Mutating a nanobody against a predicted ArsR-family repressor

A glutamate on a helix of the target stood out in this site, hydrogen-bonded to both backbone and side chain in the starting nanobody's CDR2 loop. The target was a predicted ArsR-family transcription repressor from Mycoplasmatota, possibly a single domain of it. All structures and effects on binding here are a prediction model's presumably reasonable guesses, and none was measured.

Target sequence: METTKILTILSKEVKLKLLIHLFSCVDNECEVNTFVEIFQEKQANISKHLNDLKKANLVGSRKVSTSVYYYMLDEAKQKYGKLLEEIMNLEALEKLTCKCNLK

Starting nanobody: QVQLVESGGGLVQAGGSLRLSCAASGFTVDGTLMWWYRQAPGKEREWVAAIMYSGKNTWYADSVKGRFTISRDNAKNTVYLQMNSLKPEDTAVYYCNVLLYESGRRSRSYWGQGTQVTVSA

The predicted pose of the binder on its target:
């Protein structure tokens, strides 16, 4: 059941927070080091969670030179964008949103 | 194919109001993150407003807060910008924008052709 899979993923706090950041990005992609700064987590832990999200078909990645950038897939945004927005509002997680369109 | 068409611009006196429309095709506006931008002559394009996936969260540039309202009509697949208390400084071409991603591809930024808003003193 696809809904059960997404709820399992969202039950992991780091994965939820990564998705709250990614679903709000104006610019294409976020480099892994950006998440290290925002969430104050080790890079290896962030990368593992992002790879799990890729395997779940929620995010994509793109290499540019030595950097890896991540973005939320359109299908995932269409299916889960409203759900993530409601969770963001309930948990007051607006501070984790990508603010590039606000600057 | 994705297309955005802005309309509703025109000439208005300072203090007046206009409502801009952005008719979308090739995707559904319900459940997307969309923006309005503007570009004045000789200036860089600047963002104006954004509407989040459910439409419950909306964001505005400081220069337009309290005067502009972004909204959408899902049945018409259209996003709106209600502009009240217009100032000459609001004179610009207004664009709507969406950024769409697909697995393994670069994201694509889709822009309309723009609609001119001119505010006279």
């Amino acid at each position: 059941m696809e809904t059960t899979k997404i709820l399992t993923i969202l039950s992991k706090e780091v994965k939820l927070k990564l998705l709250i950041h990614l679903f709000s990005c104006v610019d294409n992609e976020c480099e892994v080091n950006t998440f290290v700064e925002i969430f104050q987590e080790k890079q290896a832990n962030i990368s593992k969670h992002l790879n799990d999200l890729k395997k779940a078909n929620l995010v994509g990645s793109r290499k540019v030179s030595t950097s890896v950038y991540y973005y939320m897939l359109d299908e995932a945004k269409q299916k889960y964008g409203k759900l993530l927005e409601e969770i963001m509002n309930l948990e007051a997680l607006e501070k984790l949103t990508c603010k590039c369109n606000l600057k | 194919q994705v297309q955005l068409v802005e309309s509703g611009g025109g000439l208005v006196q300072a203090g007046g109001s206009l409502r801009l429309s952005c008719a979308a095709s090739g995707f559904t506006v319900d459940g997307t993150l969309m923006w309005w931008y503007r570009q004045a002559p000789g200036k860089e394009r600047e963002w104006v407003a954004a509407i989040m996936y459910s439409g419950k969260n909306t964001w505005y540039a400081d220069s337009v807060k309290g005067r502009f309202t972004i909204s959408r009509d899902n049945a018409k697949n259209t996003v709106y910008l209600q502009m009240n208390s217009l100032k000459p400084e609001d004179t610009a071409v207004y664009y709507c924008n969406v950024l769409l991603y697909e697995s393994g591809r670069r994201s694509r930024s889709y822009w309309g052709q723009g609609t001119q808003v001119t505010v006279s003193a």

That glutamate, E85, was surrounded by the binder's M52, Y53, S54 and N57. In CDR1, D30 paired with target K82, while L33 and W35 rested on target S24 and V26. CDR3 reached target D27, N28, Y71 and D74.

The first variant, S54P with Y101R, was far less likely to bind than the start, by the model. No reliable complex emerged. Binder S54 had hydrogen-bonded to target E85 through backbone and side chain, and Y101 had lain against target Y71. Proline has neither an amide hydrogen nor a hydroxyl, which may explain the loss.

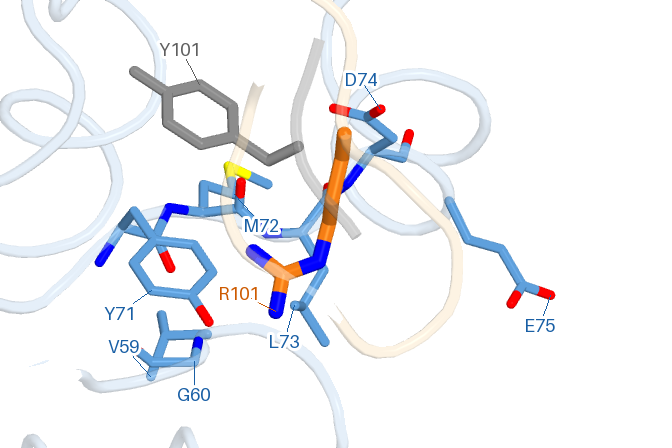
Y101R overlaid on the earlier pose near target Y71, L73 and D74, with the old side chain gray, the new one orange and target residues blue. The close-ups each come from a single predicted structure, whose polar contacts are dashed; the description keeps to bonds found in a majority of the models.

M52W with L100H was predicted to weaken binding greatly, and gave no dependable pose. Binder M52 had fitted among target F23, E85 and M88, whereas L100 only grazed target D74. A rigid indole may have been too bulky for the methionine's place.

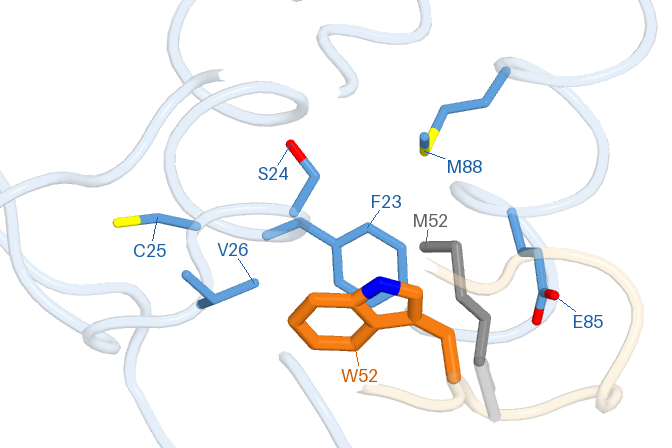
M52W beside target F23, E85 and M88.

L99Y with S103E made a better predicted binder and became the current lead. Binder Y99 kept the leucine's contact with target D27 and extended to V26, while position 103 had no lasting contact before or after. The broader ring was the likelier contributor, though it was not tested alone.

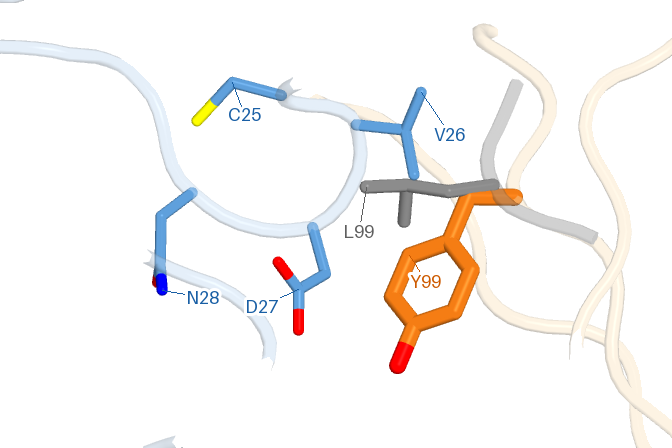
L99Y beside target V26, D27 and N28.

Y53F with R105G was a much poorer predicted binder, without a credible pose. Binder Y53 had lain along target K77, G81 and K82 and hydrogen-bonded to the backbone of F23. Since binder R105 only brushed the target in the current lead, the missing tyrosine hydroxyl was the stronger suspect.

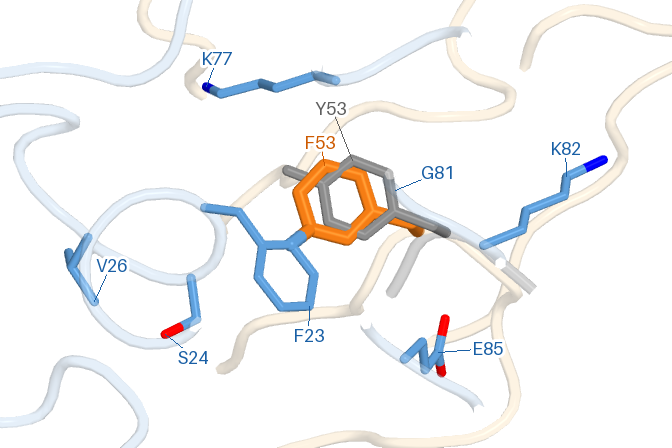
Y53F among target F23, K77, G81 and K82.

Y101R alone was predicted to strengthen binding and was carried forward. Arginine preserved the packing against target Y71 and the backbone bond to D74, and added a hydrogen bond to N28, despite the target's positive R62 nearby. Elsewhere, binder W35, W59 and E103 gained contacts with target N101, L102 and L73, respectively. In hindsight, this pointed to proline as the first variant's problem.

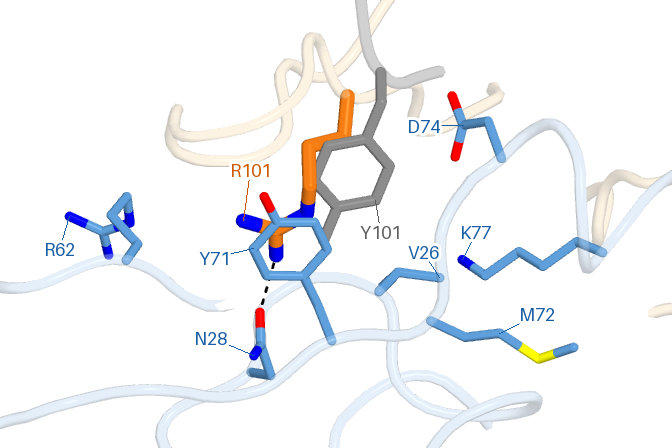
Y101R near target N28, R62, Y71 and D74.

K56R with R106K left predicted binding about the same, and neither was kept. Binder position 56 lost its salt bridge to target E86, and 106 lost its bridge to target D27 while still leaning on R62. Apparently neither ion pair was essential.

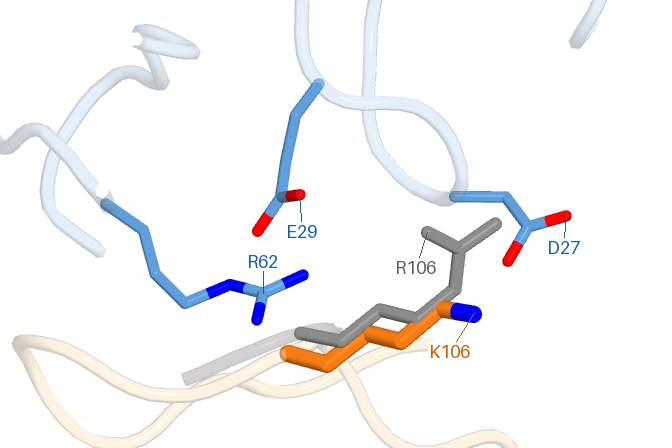
R106K near target D27, E29 and R62.

With D30S and S54K, the model found binding far less likely and could not place the nanobody reliably. The mutations removed the acid paired with target K82 and the hydroxyl bonded to target E85. Lysine might seem a natural partner for that glutamate, but its length and the nearby K82 could have worked against it.

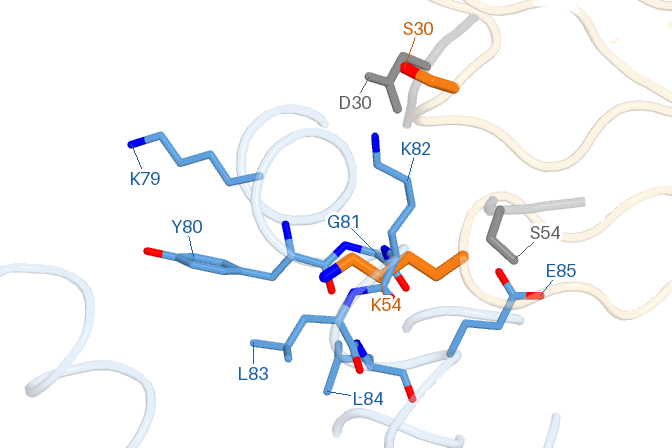
S54K and D30S overlaid on the earlier pose near target G81, K82 and E85.

L33P with G104E gave a far poorer predicted binder whose docking was uncertain. Binder L33 had touched target S24, and the backbone of G104 had bonded to target Y71. Adding a proline and removing a glycine both restrict the backbone, so either could have distorted its loop.

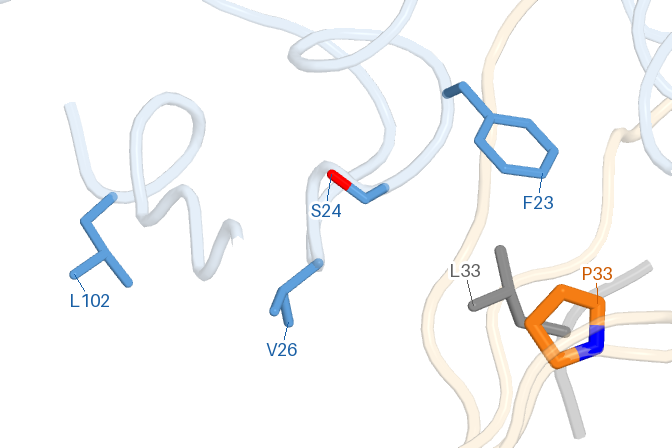
L33P near target F23, S24 and V26.

G31I with N57Q sharply weakened predicted binding, leaving no trustworthy complex. Binder G31 had skimmed target K77 and Q78, perhaps with no room for isoleucine. Binder N57 had linked target E85 and N89 through hydrogen bonds, an arrangement that the longer glutamine might not reproduce.

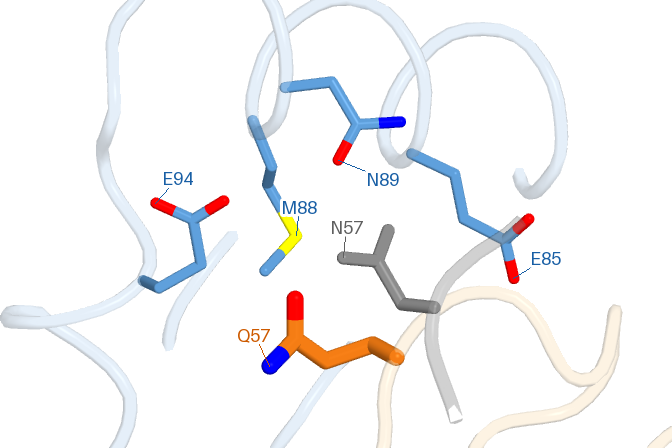
N57Q near target E85, M88 and N89.

The variant carrying L100F and G104S was less likely to bind, by the model. Binder F100 made fuller contact with target D74, but position 104 lost its backbone bond to target Y71, and binder W35, M52 and Y53 also shed contacts. The extra local packing apparently could not make up for a looser fit overall.

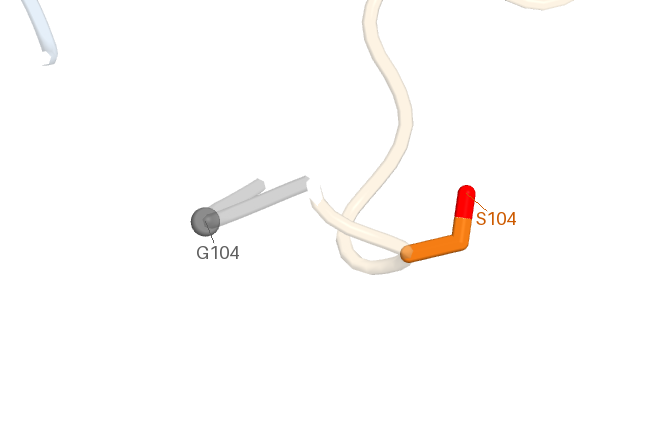
G104S with the old binder overlaid on the new pose and no target residue near enough to draw.

R105H made no appreciable difference to predicted binding, so the current lead stayed. Histidine, like arginine, merely brushed target R62 and Y71, as befits a peripheral position.

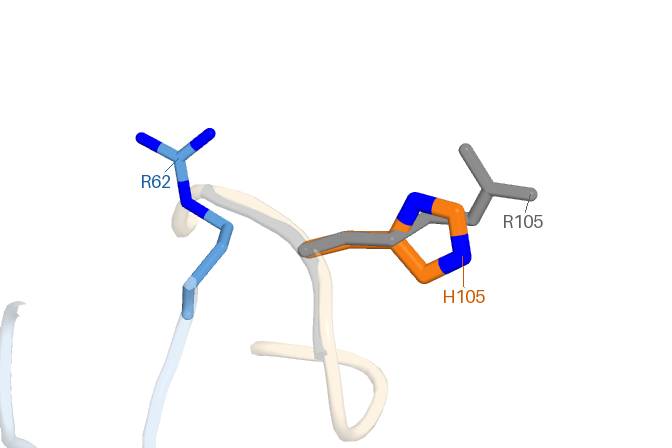
R105H near target R62.

L33E with Y53F was predicted to bind far more weakly, and no pose was convincing. The hydroxyl that bonded to the backbone of target F23 was again gone, and a charge replaced the leucine against target S24. Either could have been responsible.

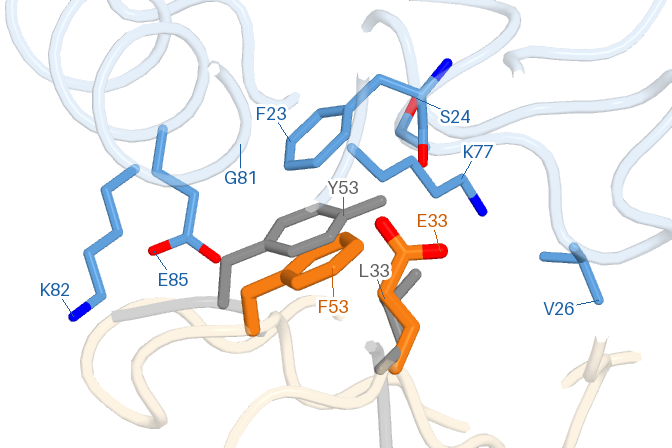
Y53F and L33E near target F23, S24, V26 and K82.

R101Y with R106Y produced a much poorer predicted binder. The restored Y101 still engaged target N28, Y71 and D74. Binder Y106 stayed against target R62 but had no salt bridge to D27, and binder W35 lost its bond to target N101. Since that salt bridge had been lost harmlessly before, the contacts did not explain so large a drop.

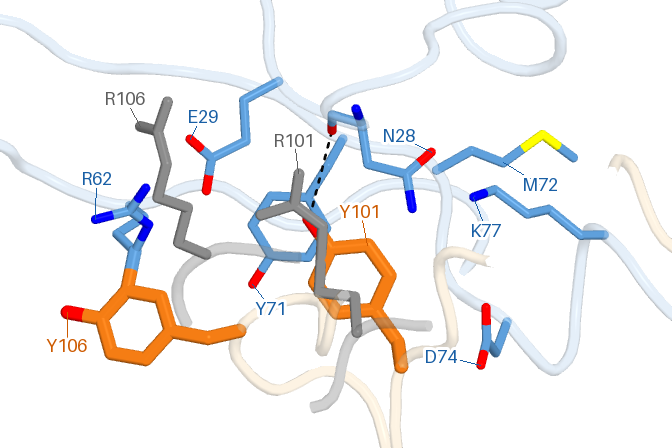
R101Y and R106Y near target N28, R62, Y71 and D74.

L33I with S54T was more likely to bind, by the model, and became the current lead. Binder I33 reached target V26 as well as S24. T54 retained serine's hydrogen bonds to target E85 and added packing against K82, E85 and E86. Both mutations kept the old chemistry in a beta-branched shape that plausibly fitted more snugly, though their contributions were not separated.

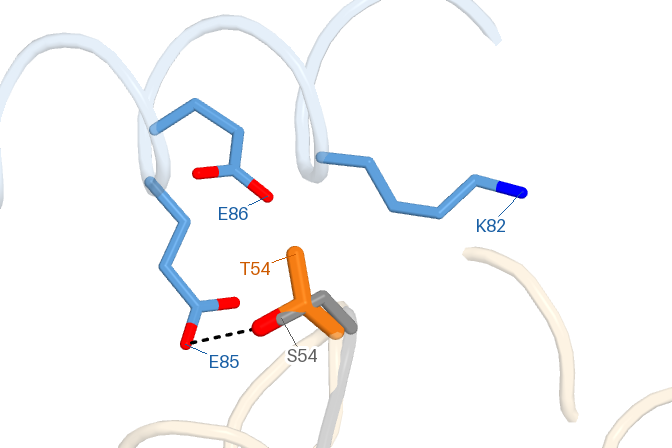
S54T beside target K82, E85 and E86.

Y53R on its own was predicted to weaken binding severely, with no reliable pose. The tyrosine had nestled against target F23, G81 and K82. Arginine can donate hydrogen bonds, but it probably replaced the ring poorly and brought positive charge toward that lysine.

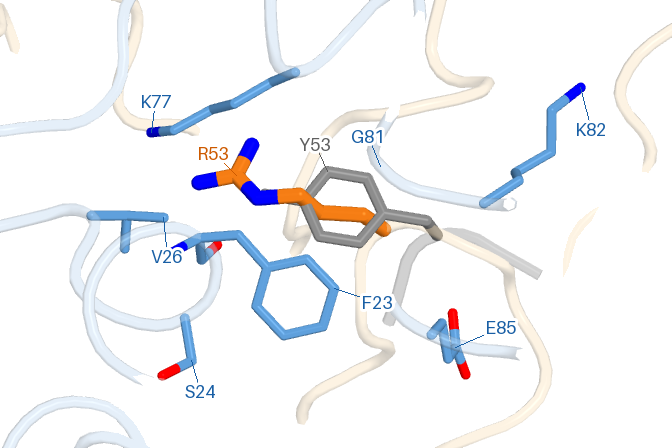
Y53R overlaid on the earlier pose near target F23, G81 and K82.

G55A made binding far less likely in the model, which found no dependable complex. Binder G55 had scarcely met target E85, so contacts offered little explanation. The CDR2 turn may need a backbone conformation that glycine adopts easily, or lack space for a methyl group.

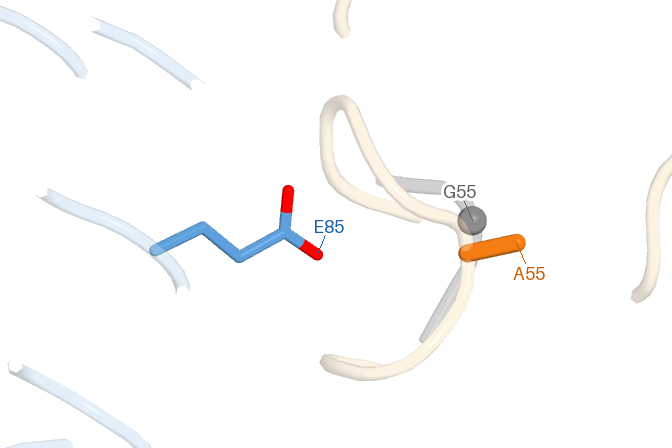
G55A near target E85.

I33F with L100I was a far poorer predicted binder, again without a credible pose. Phenylalanine may have overfilled the space by target S24 and V26 that accepted leucine and isoleucine. Binder L100 had only skirted target D74, although different branching there could have disturbed CDR3.

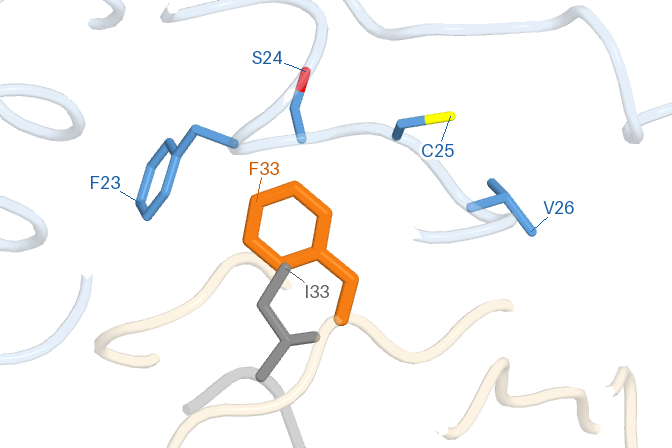
I33F near target F23, S24 and V26.

The best design therefore carried L33I, S54T, L99Y, Y101R and S103E. It was a far better predicted binder than the start, with a confidently modelled interface in which binder R101 now formed a salt bridge with target E29.

Final nanobody: QVQLVESGGGLVQAGGSLRLSCAASGFTVDGTIMWWYRQAPGKEREWVAAIMYTGKNTWYADSVKGRFTISRDNAKNTVYLQMNSLKPEDTAVYYCNVYLREEGRRSRSYWGQGTQVTVSA

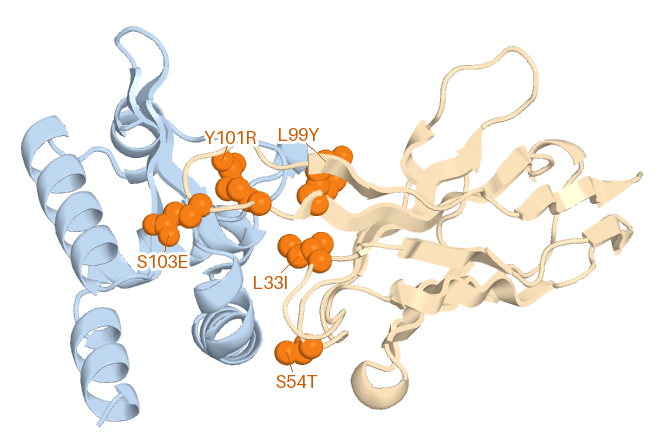
The final complex, with the target pale blue, the binder pale orange and side chains that differ from the start as orange spheres.

Above all, the predictions favored a CDR2 fitted closely around target E85: a flexible methionine at binder position 52, tyrosine at 53 to reach the backbone of target F23, a small hydroxyl side chain at 54, glycine at 55 and asparagine at 57. Only Y53 and G55 among these were tested singly. Around target S24, V26 and D27, the preferred binder offered a medium aliphatic residue at 33 and tyrosine at 99. It also had arginine at 101 and glycine at 104 against target Y71, and an acid at 30 facing target K82.

Binder positions 56, 105 and 106 tolerated conservative mutations without predicted gain. The model disfavored variants with proline at 33 or 54, large rings at 33 or 52, new charges at 33, 53 or 54, or side chains in place of the glycines at 31, 55 and 104. Its gains came from mutations that kept existing contacts and extended them.